# Fitting an antibody to a Bacteroidales Rhs protein

The target, type IV secretion protein Rhs from Bacteroidales (possibly one domain of it): MKRLLVAAILAMLSASLSQAQTITDSGYRTVGYISSDGTIQDSGYATIGHIRSDGTIQDRNYKTIGRLKSNGTVQDSGYRTAGHIRKDGTVLDSSYRTIGHVKEDGSVLDSSYRTIGHAKGIPLQWAALYFFFKL

The starting binder, an antibody Fv: VH: QVQLQQSGPRLVRPSQTLSLTCAISGDSITSEKVLWSWIRQSPSRGLEWLGRTFYKDRWNNDYAVSVKSRITVNPDTSRNQFTLQLNSVTPEDTALYYCARKIDTDELDAFDYWGQGTLVTVSS VL: QSALTQPASVSGSPGQSITISCTGTSSDVLLGGDVSWYQQHPDKAPKVLLYDVSKRPSGVSSRFSGSKSGNTASLTISGLQAEDQADYHCSSLDRGNFWVFGGGTKLTVL

Structure prediction before any mutation:
Amino acid sequence: MKRLLVAAILAMLSASLSQAQTITDSGYRTVGYISSDGTIQDSGYATIGHIRSDGTIQDRNYKTIGRLKSNGTVQDSGYRTAGHIRKDGTVLDSSYRTIGHVKEDGSVLDSSYRTIGHAKGIPLQWAALYFFFKL
Amino acid sequence: QVQLQQSGPRLVRPSQTLSLTCAISGDSITSEKVLWSWIRQSPSRGLEWLGRTFYKDRWNNDYAVSVKSRITVNPDTSRNQFTLQLNSVTPEDTALYYCARKIDTDELDAFDYWGQGTLVTVSS
Amino acid sequence: QSALTQPASVSGSPGQSITISCTGTSSDVLLGGDVSWYQQHPDKAPKVLLYDVSKRPSGVSSRFSGSKSGNTASLTISGLQAEDQADYHCSSLDRGNFWVFGGGTKLTVL
């Protein structure tokens, strides 16, 4: 009885510990983390925000600060377009000008194709939200 | 069964203020993901978005650049209605004015309910 | 002058398909995923046909379809019917903050 309960607790702890993916700068220095549940943390593991499965973007207190629409449009909390994220990883500002790229290998590039960071194992749209939008 | 019912004067003299009211039934003016808008239509310019009001933590407004210096859109929560005020009108402001609801969800992202329209003539 | 360009008129016969174009400017108004289309019969308010380029609201016939290629969106009406005779307006965001409408296209059903 006690051994089965301890095993169940350890299994739950192990599952929770495997969820965060690292975000780095261009030099591979850690700048943050995004967990598979959409929780965003700084390099000290302090929660700074959340991306919900319905596209809702929240601050550390779960107040809605923006939205990623299903068509790739990024909105602020006032229903104003902040920019766009295309399915190919191209990131646009609110005037449809290219401001960067997120590649499938996790490379994050500016509009001149210079590497500005890395987000391997993170969905392209979430990486774009982190690097290009101040939400 | 949302309905938008417009009211207001149909004749306004140049330099005066155009004022229209849109009464909402079947929805609340404070509904989430909904923006209350004014749009006008003329033969020379077609449909023209003028501005909006909406509630998100507080009342918010956005106005088209072309009218920003002259326009005010005001909510009235107690009457479940919103108004358009357009100052210093000229004959170029002669148009058919609509209020409209903008719904902003993944299931619908459009102006889905419109008032009946009010033809406002600006003339001496 | 509208920031979205539509042909002034198009015509077709019952049963045919027609396409109405909507093109944004390349510098200030680019068509993204926020394109919508409205049908307007005489003396009536506009009615939404499509949103997000190609999605149909509930109750809108599948004869209406939409697409976008580059900076041009298209509304296609298949199986043209007499009641399709109306004005058609495209709409999109201008610089991401303000809605703009095309100048409108009058469809005549011959």

The site spans strands and loops of the target, combining positive charges (R67, K69, R80), polar groups (S70, N71, Q75) and two tyrosines (Y79, Y96). All structures and binding effects here are computed, not measured.

Numbering is sequential along each chain. Binder residues are marked heavy or light, and all others belong to the target. Each step is compared with the baseline, the best design so far.

## The light chain around Y96 and N71

Step 1. Light R95 grazes S94 and S95. Would you expect R to G at light position 95 to help engage the target?

Result: No, predicted engagement is about the same, and the baseline stays. Glycine skims those serines and Y96. Light D34 loses its bonds to K69, N71 and T73, at little apparent cost.

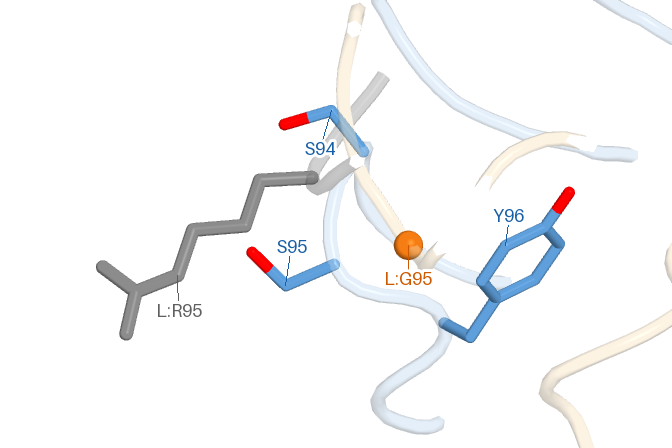
R to G at light position 95 near S94, S95 and Y96, with the old side chain gray, the new orange and the target blue. Here and below, any dashes link polar atoms that lie close in one sampled model; the text follows the consensus of the predictions, so the two can differ.

Step 2. Light L30 rests against Y96. Does L to G at light position 30 leave the target bound more firmly?

Result: No, less firmly in the prediction, so leucine stays. No reliable pose emerges. Removing the side chain probably costs hydrophobic contact with the ring.

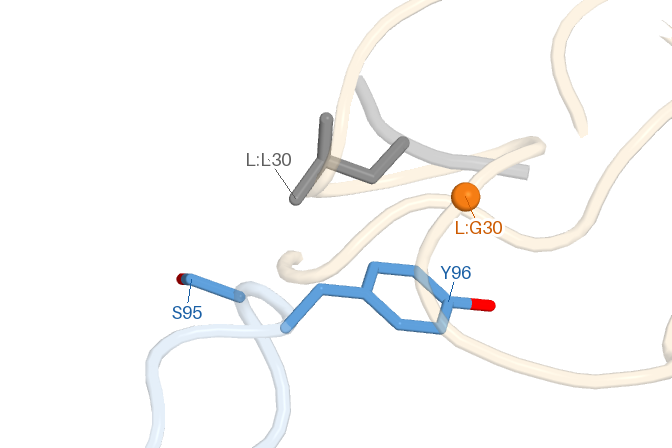
L to G at light position 30, overlaid on the earlier pose beside S95 and Y96.

Step 3. Light G33 hydrogen-bonds to N71 through its backbone. Is the effect of G to E at light position 33 on affinity positive, negative or null?

Result: Positive, as modelled, and this becomes the baseline. Glutamate lies against N71, and that added surface may outweigh losing both the backbone bond and heavy R52's bond to G78.

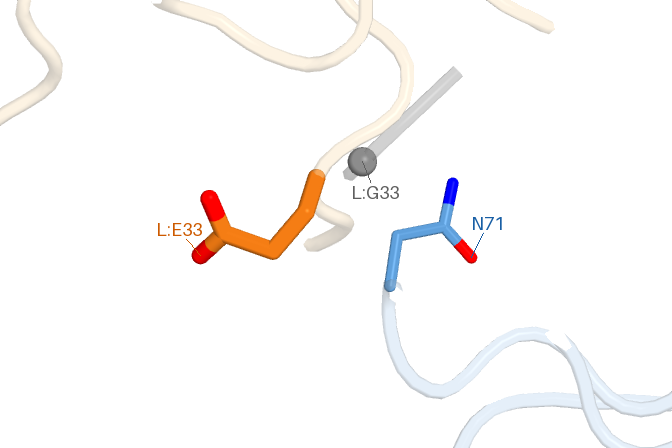
G to E at light position 33, beside N71.

Step 4. Light D28, in the same loop, makes no lasting target contact. Does D to K at light position 28 reduce affinity?

Result: No, predicted affinity holds, and the baseline is unchanged. Lysine finds no steady partner either, which may explain why the charge reversal matters little.

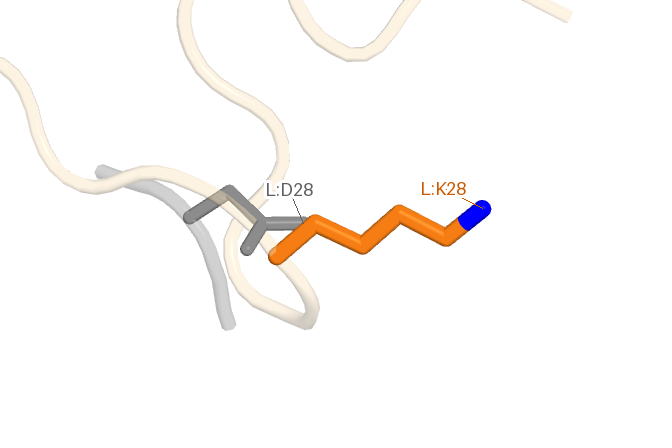
D to K at light position 28, with the old binder overlaid on the new pose.

## The polar stretch from K69 to N71

Step 5. Heavy D109, in CDR-H3, forms a salt bridge with K69. Does D to Q at heavy position 109 reduce affinity?

Result: Yes, computed affinity falls sharply, so aspartate stays. The pose becomes uncertain. Glutamine can hydrogen-bond, but K69 probably needs the negative charge.

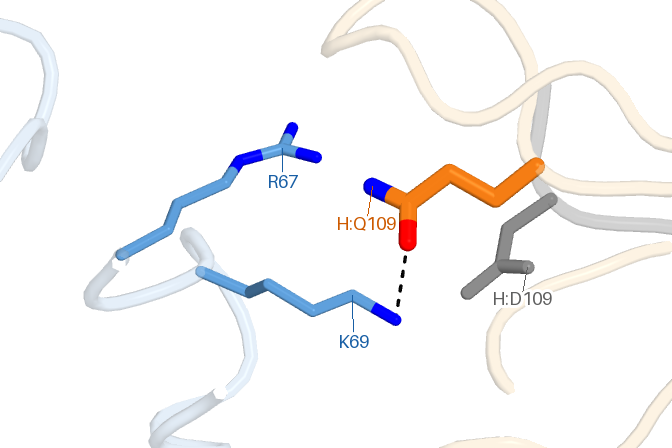
D to Q at heavy position 109, near R67 and K69.

Step 6. Light D52 sits against N71 and hydrogen-bonds to it. What does D to Q at light position 52 do to binding strength?

Result: Predicted strength is essentially unaffected, and the baseline stands. Glutamine only brushes K69, S70 and N71. Heavy D106 loses its bonds to S70 while heavy R52 regains its bond to G78, perhaps compensating.

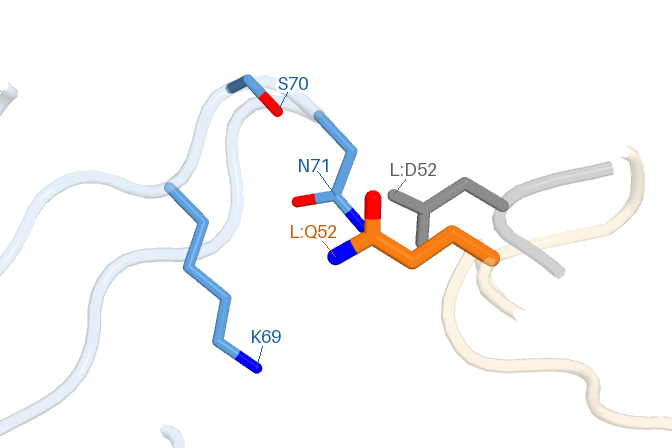
D to Q at light position 52, near K69, S70 and N71.

## The tyrosines and their neighbors

Step 7. Heavy L35, in CDR-H1, presses against Y79. Should L to I at heavy position 35 help engagement?

Result: No, it is predicted to hinder engagement severely and is dropped. The binder cannot be placed reliably. The two residues are the same size, so isoleucine's branching near the backbone is the likely problem.

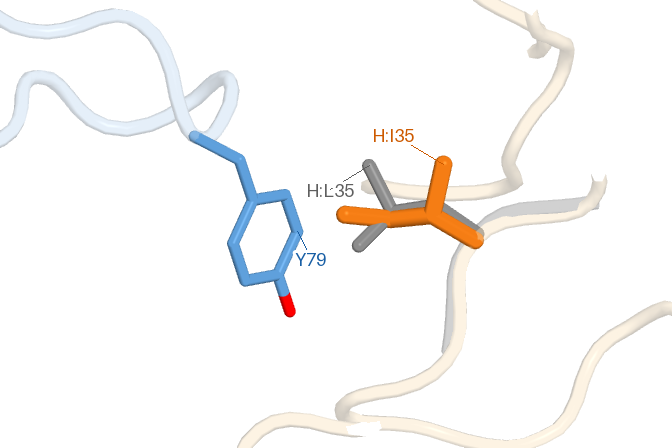
L to I at heavy position 35, overlaid on the earlier pose beside Y79.

Step 8. Heavy K33 hydrogen-bonds to Y79 through its backbone. Is the target held more firmly after K to F at heavy position 33?

Result: Yes, more firmly in the model, giving a new baseline. Phenylalanine keeps the bond and nestles against R67 and Y79, though heavy D106 loses its salt bridge to R67. Extra packing and less positive charge near R67 may both help.

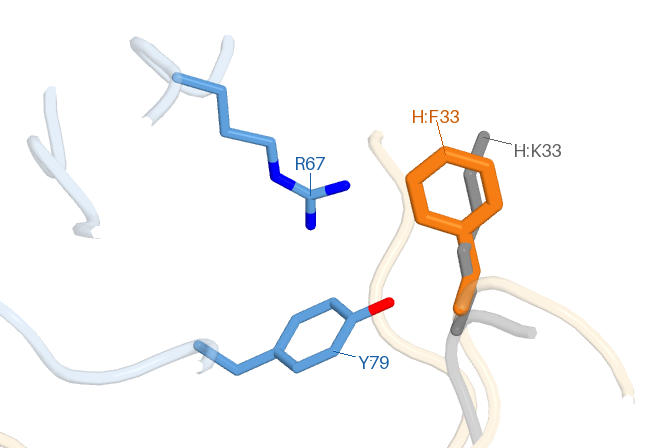
K to F at heavy position 33, beside R67 and Y79.

Step 9. Light L30 still leans on Y96. Is L to M at light position 30 positive, negative or null for affinity?

Result: Roughly null, as computed, so leucine remains. Methionine also covers Y96. Together with the glycine result, this suggests that hydrophobic bulk matters here more than exact shape.

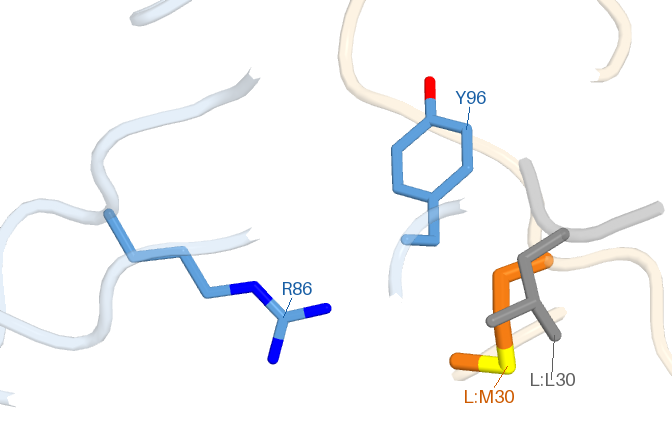
L to M at light position 30, near R86 and Y96.

Step 10. Heavy R52, in CDR-H2, hydrogen-bonds to the backbone of G78 and Y79. Does R to V at heavy position 52 reduce affinity?

Result: Yes, predicted affinity drops steeply, and arginine is kept. No dependable pose is found, plausibly because short, nonpolar valine cannot replace those bonds.

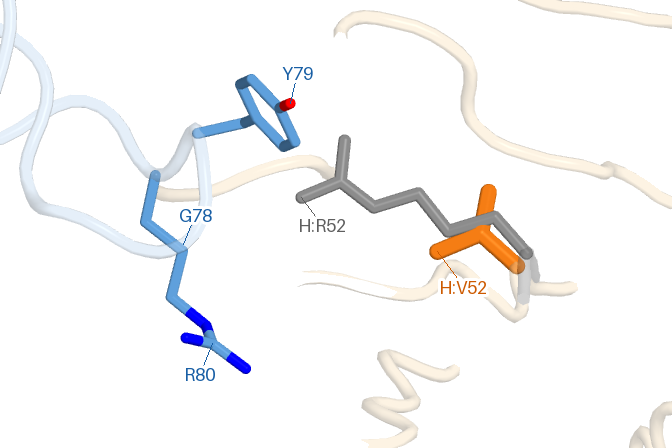
R to V at heavy position 52, near G78, Y79 and R80.

Step 11. Light L93, in CDR-L3, has only glancing contact with T81 and Y96. Does L to Y at light position 93 lower affinity?

Result: No, modelled affinity rises, and the baseline takes the substitution. Tyrosine fits against T81 and hydrogen-bonds to its backbone, while light F98 replaces light N97 against R80. A longer side chain with a polar tip seems to suit this spot.

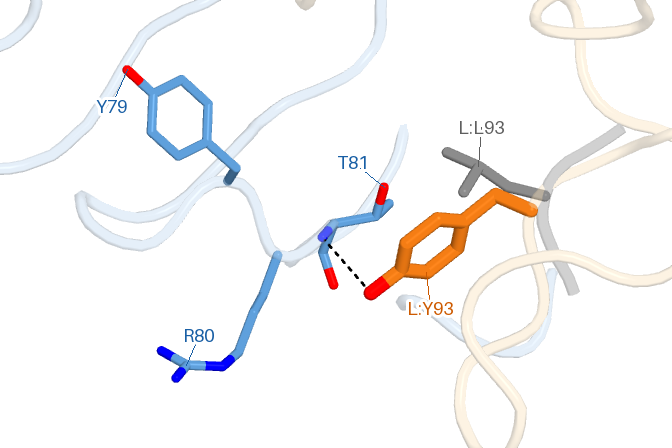
L to Y at light position 93, near Y79, R80 and T81.

## The acidic CDR-H3 loop

Step 12. Heavy D104 forms salt bridges with R67 and K69, hydrogen-bonds to Q75 and touches Y79, while its backbone bonds to R67. How does D to G at heavy position 104 affect binding strength?

Result: Predicted strength decreases greatly, so the baseline stays. Of those contacts, only the backbone bond survives. The pose shifts and other heavy-chain contacts break, suggesting that aspartate anchors the region.

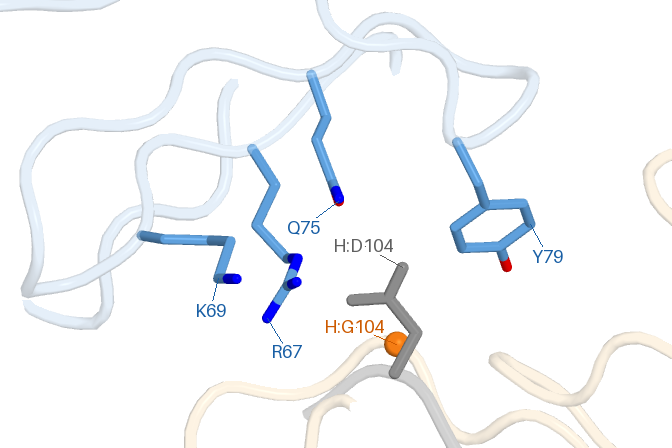
D to G at heavy position 104, among R67, K69, Q75 and Y79.

Step 13. Starting from the same aspartate and its contacts, would you expect D to Y at heavy position 104 to help?

Result: No, engagement is expected to suffer badly, and aspartate remains. The pose is unresolved. Tyrosine lacks the charge, as glycine does, and may also crowd the site.

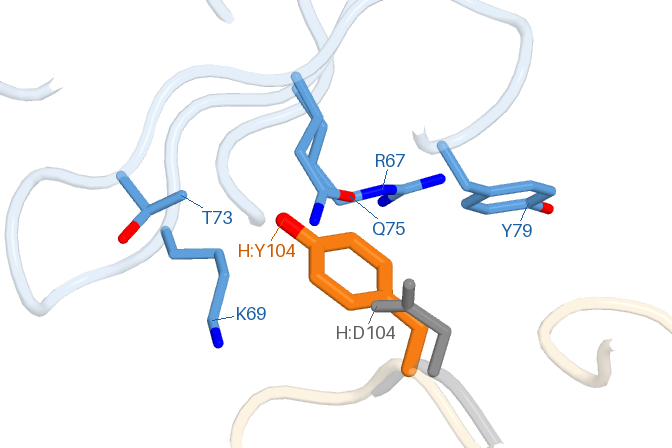
D to Y at heavy position 104, among R67, K69, T73, Q75 and Y79.

Step 14. Heavy D106 lies against S70, hydrogen-bonding to its side chain and backbone. Does D to E at heavy position 106 give a firmer hold?

Result: No, the predicted hold is about as firm, and the baseline stands. Glutamate preserves both bonds, which probably explains why its extra length is tolerated.

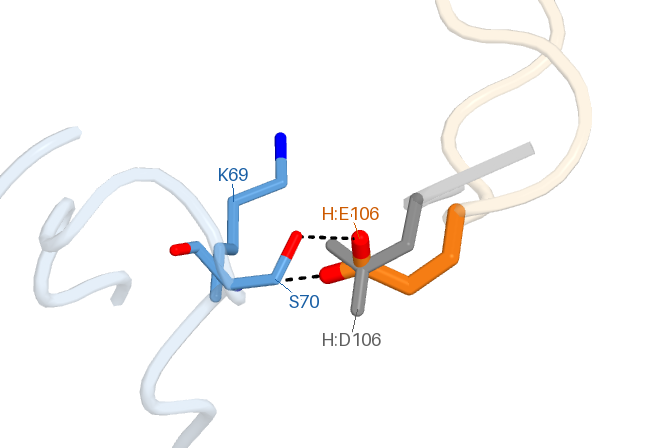
D to E at heavy position 106, beside K69 and S70.

## Loops across both chains

Step 15. Heavy T105 grazes R67, light D34 now only brushes N71 and Y96, and light D28 and light D94 lack steady target partners. What is the joint effect on affinity of T to I at heavy position 105, D to K at light position 28, D to I at light position 34 and D to H at light position 94?

Result: Positive in the prediction, and all four enter the baseline. Light I34 settles against N71 and H84. Heavy I105 skims R67, light K28 skims R97, and light H94 has no lasting contact. Nearby, light E33 gains a salt bridge with R86 and contact with H84, and light L30 reaches R97. This wider footprint may outweigh some lost hydrogen bonds, but no single substitution can take the credit.

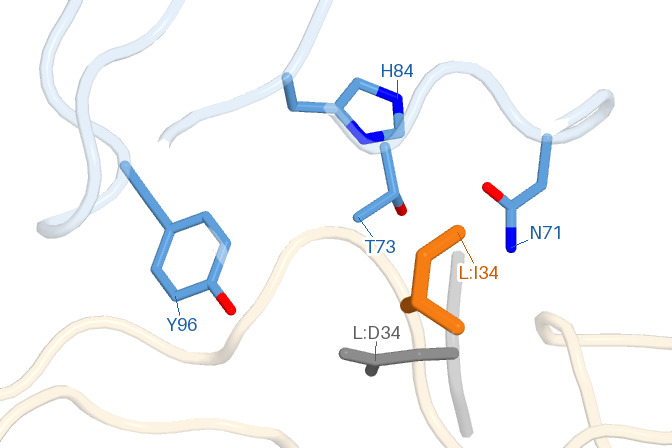
D to I at light position 34, near N71, T73, H84 and Y96.

Step 16. Heavy F54, in CDR-H2, covers G78 and Y79. Does F to L at heavy position 54 reduce affinity?

Result: Yes, the predicted loss is large, so phenylalanine stays. Leucine keeps Y79 but loses G78, suggesting that this target loop needs a broad, flat partner.

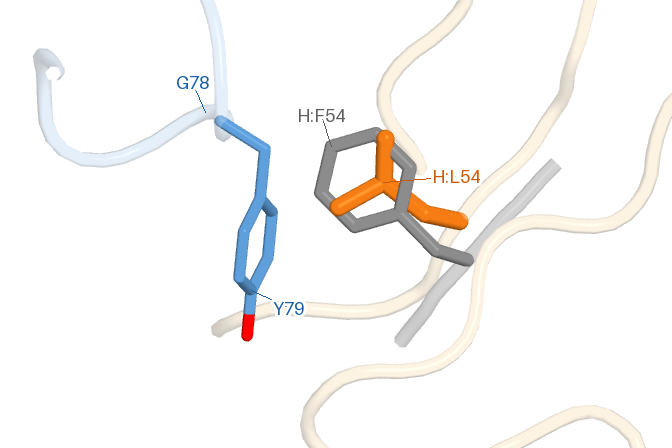
F to L at heavy position 54, beside G78 and Y79.

Step 17. Heavy L35 touches Y79, and light E33 pairs with R86 amid H84, L92 and Y96. Light Y93 contacts R80, T81 and Y96, and light R95 hydrogen-bonds to S94. Is affinity reduced by combining L to A at heavy position 35, E to L at light position 33, Y to H at light position 93 and R to S at light position 95?

Result: Yes, computed affinity falls a long way, and none is kept. No trustworthy pose emerges. Lost packing and the missing salt bridge are plausible causes, but their effects cannot be separated.

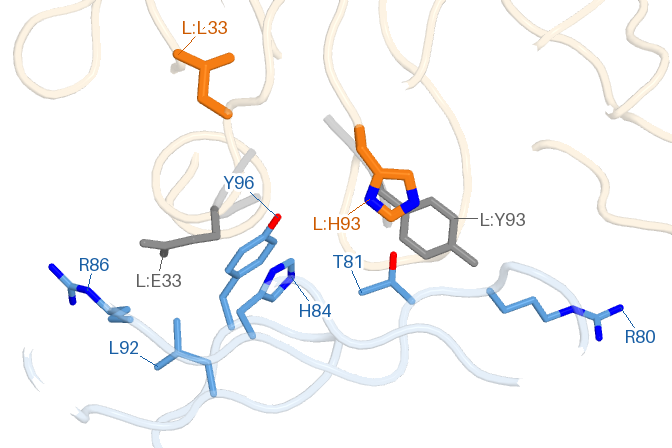
Y to H at light position 93 and E to L at light position 33, near R80, T81, H84, R86, L92 and Y96.

## The whole interface

The best design carries the substitutions from steps 3, 8, 11 and 15, and is predicted to bind far better than the start, in a confidently modelled pose.

Its sequence: VH: QVQLQQSGPRLVRPSQTLSLTCAISGDSITSEFVLWSWIRQSPSRGLEWLGRTFYKDRWNNDYAVSVKSRITVNPDTSRNQFTLQLNSVTPEDTALYYCARKIDIDELDAFDYWGQGTLVTVSS VL: QSALTQPASVSGSPGQSITISCTGTSSKVLLGEIVSWYQQHPDKAPKVLLYDVSKRPSGVSSRFSGSKSGNTASLTISGLQAEDQADYHCSSYHRGNFWVFGGGTKLTVL

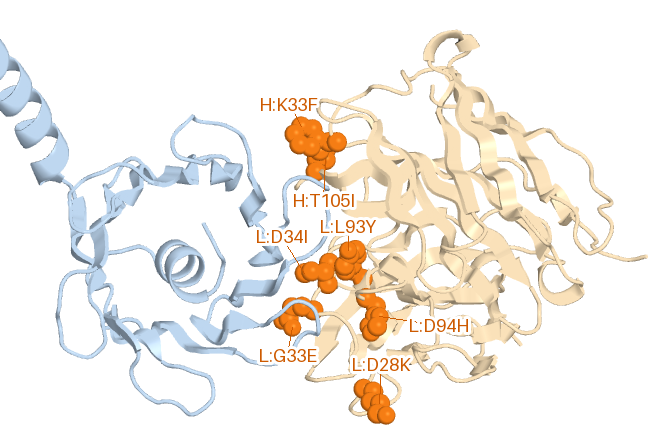
The final complex, with the target pale blue, the binder pale orange and side chains that differ from the start as orange spheres.

What does this target want? The predictions favor aspartates at heavy positions 104 and 109, facing the R67 and K69 patch. Around G78 and Y79, they favor phenylalanines at heavy positions 33 and 54, leucine at heavy position 35 and a hydrogen-bonding arginine at heavy position 52.

On the light chain, they favor leucine or methionine at position 30 against Y96, glutamate at 33 near R86, and tyrosine at 93 against T81. Light I34 is supported only as part of a group. Light positions 28, 52 and 95 and heavy position 106 tolerate the single substitutions tried.

The predictions argue against neutralizing heavy D104 or heavy D109, stripping the side chain from light position 30, or replacing heavy R52 with a small nonpolar residue. Beside Y79, even conservative swaps at heavy positions 35 and 54 are best avoided.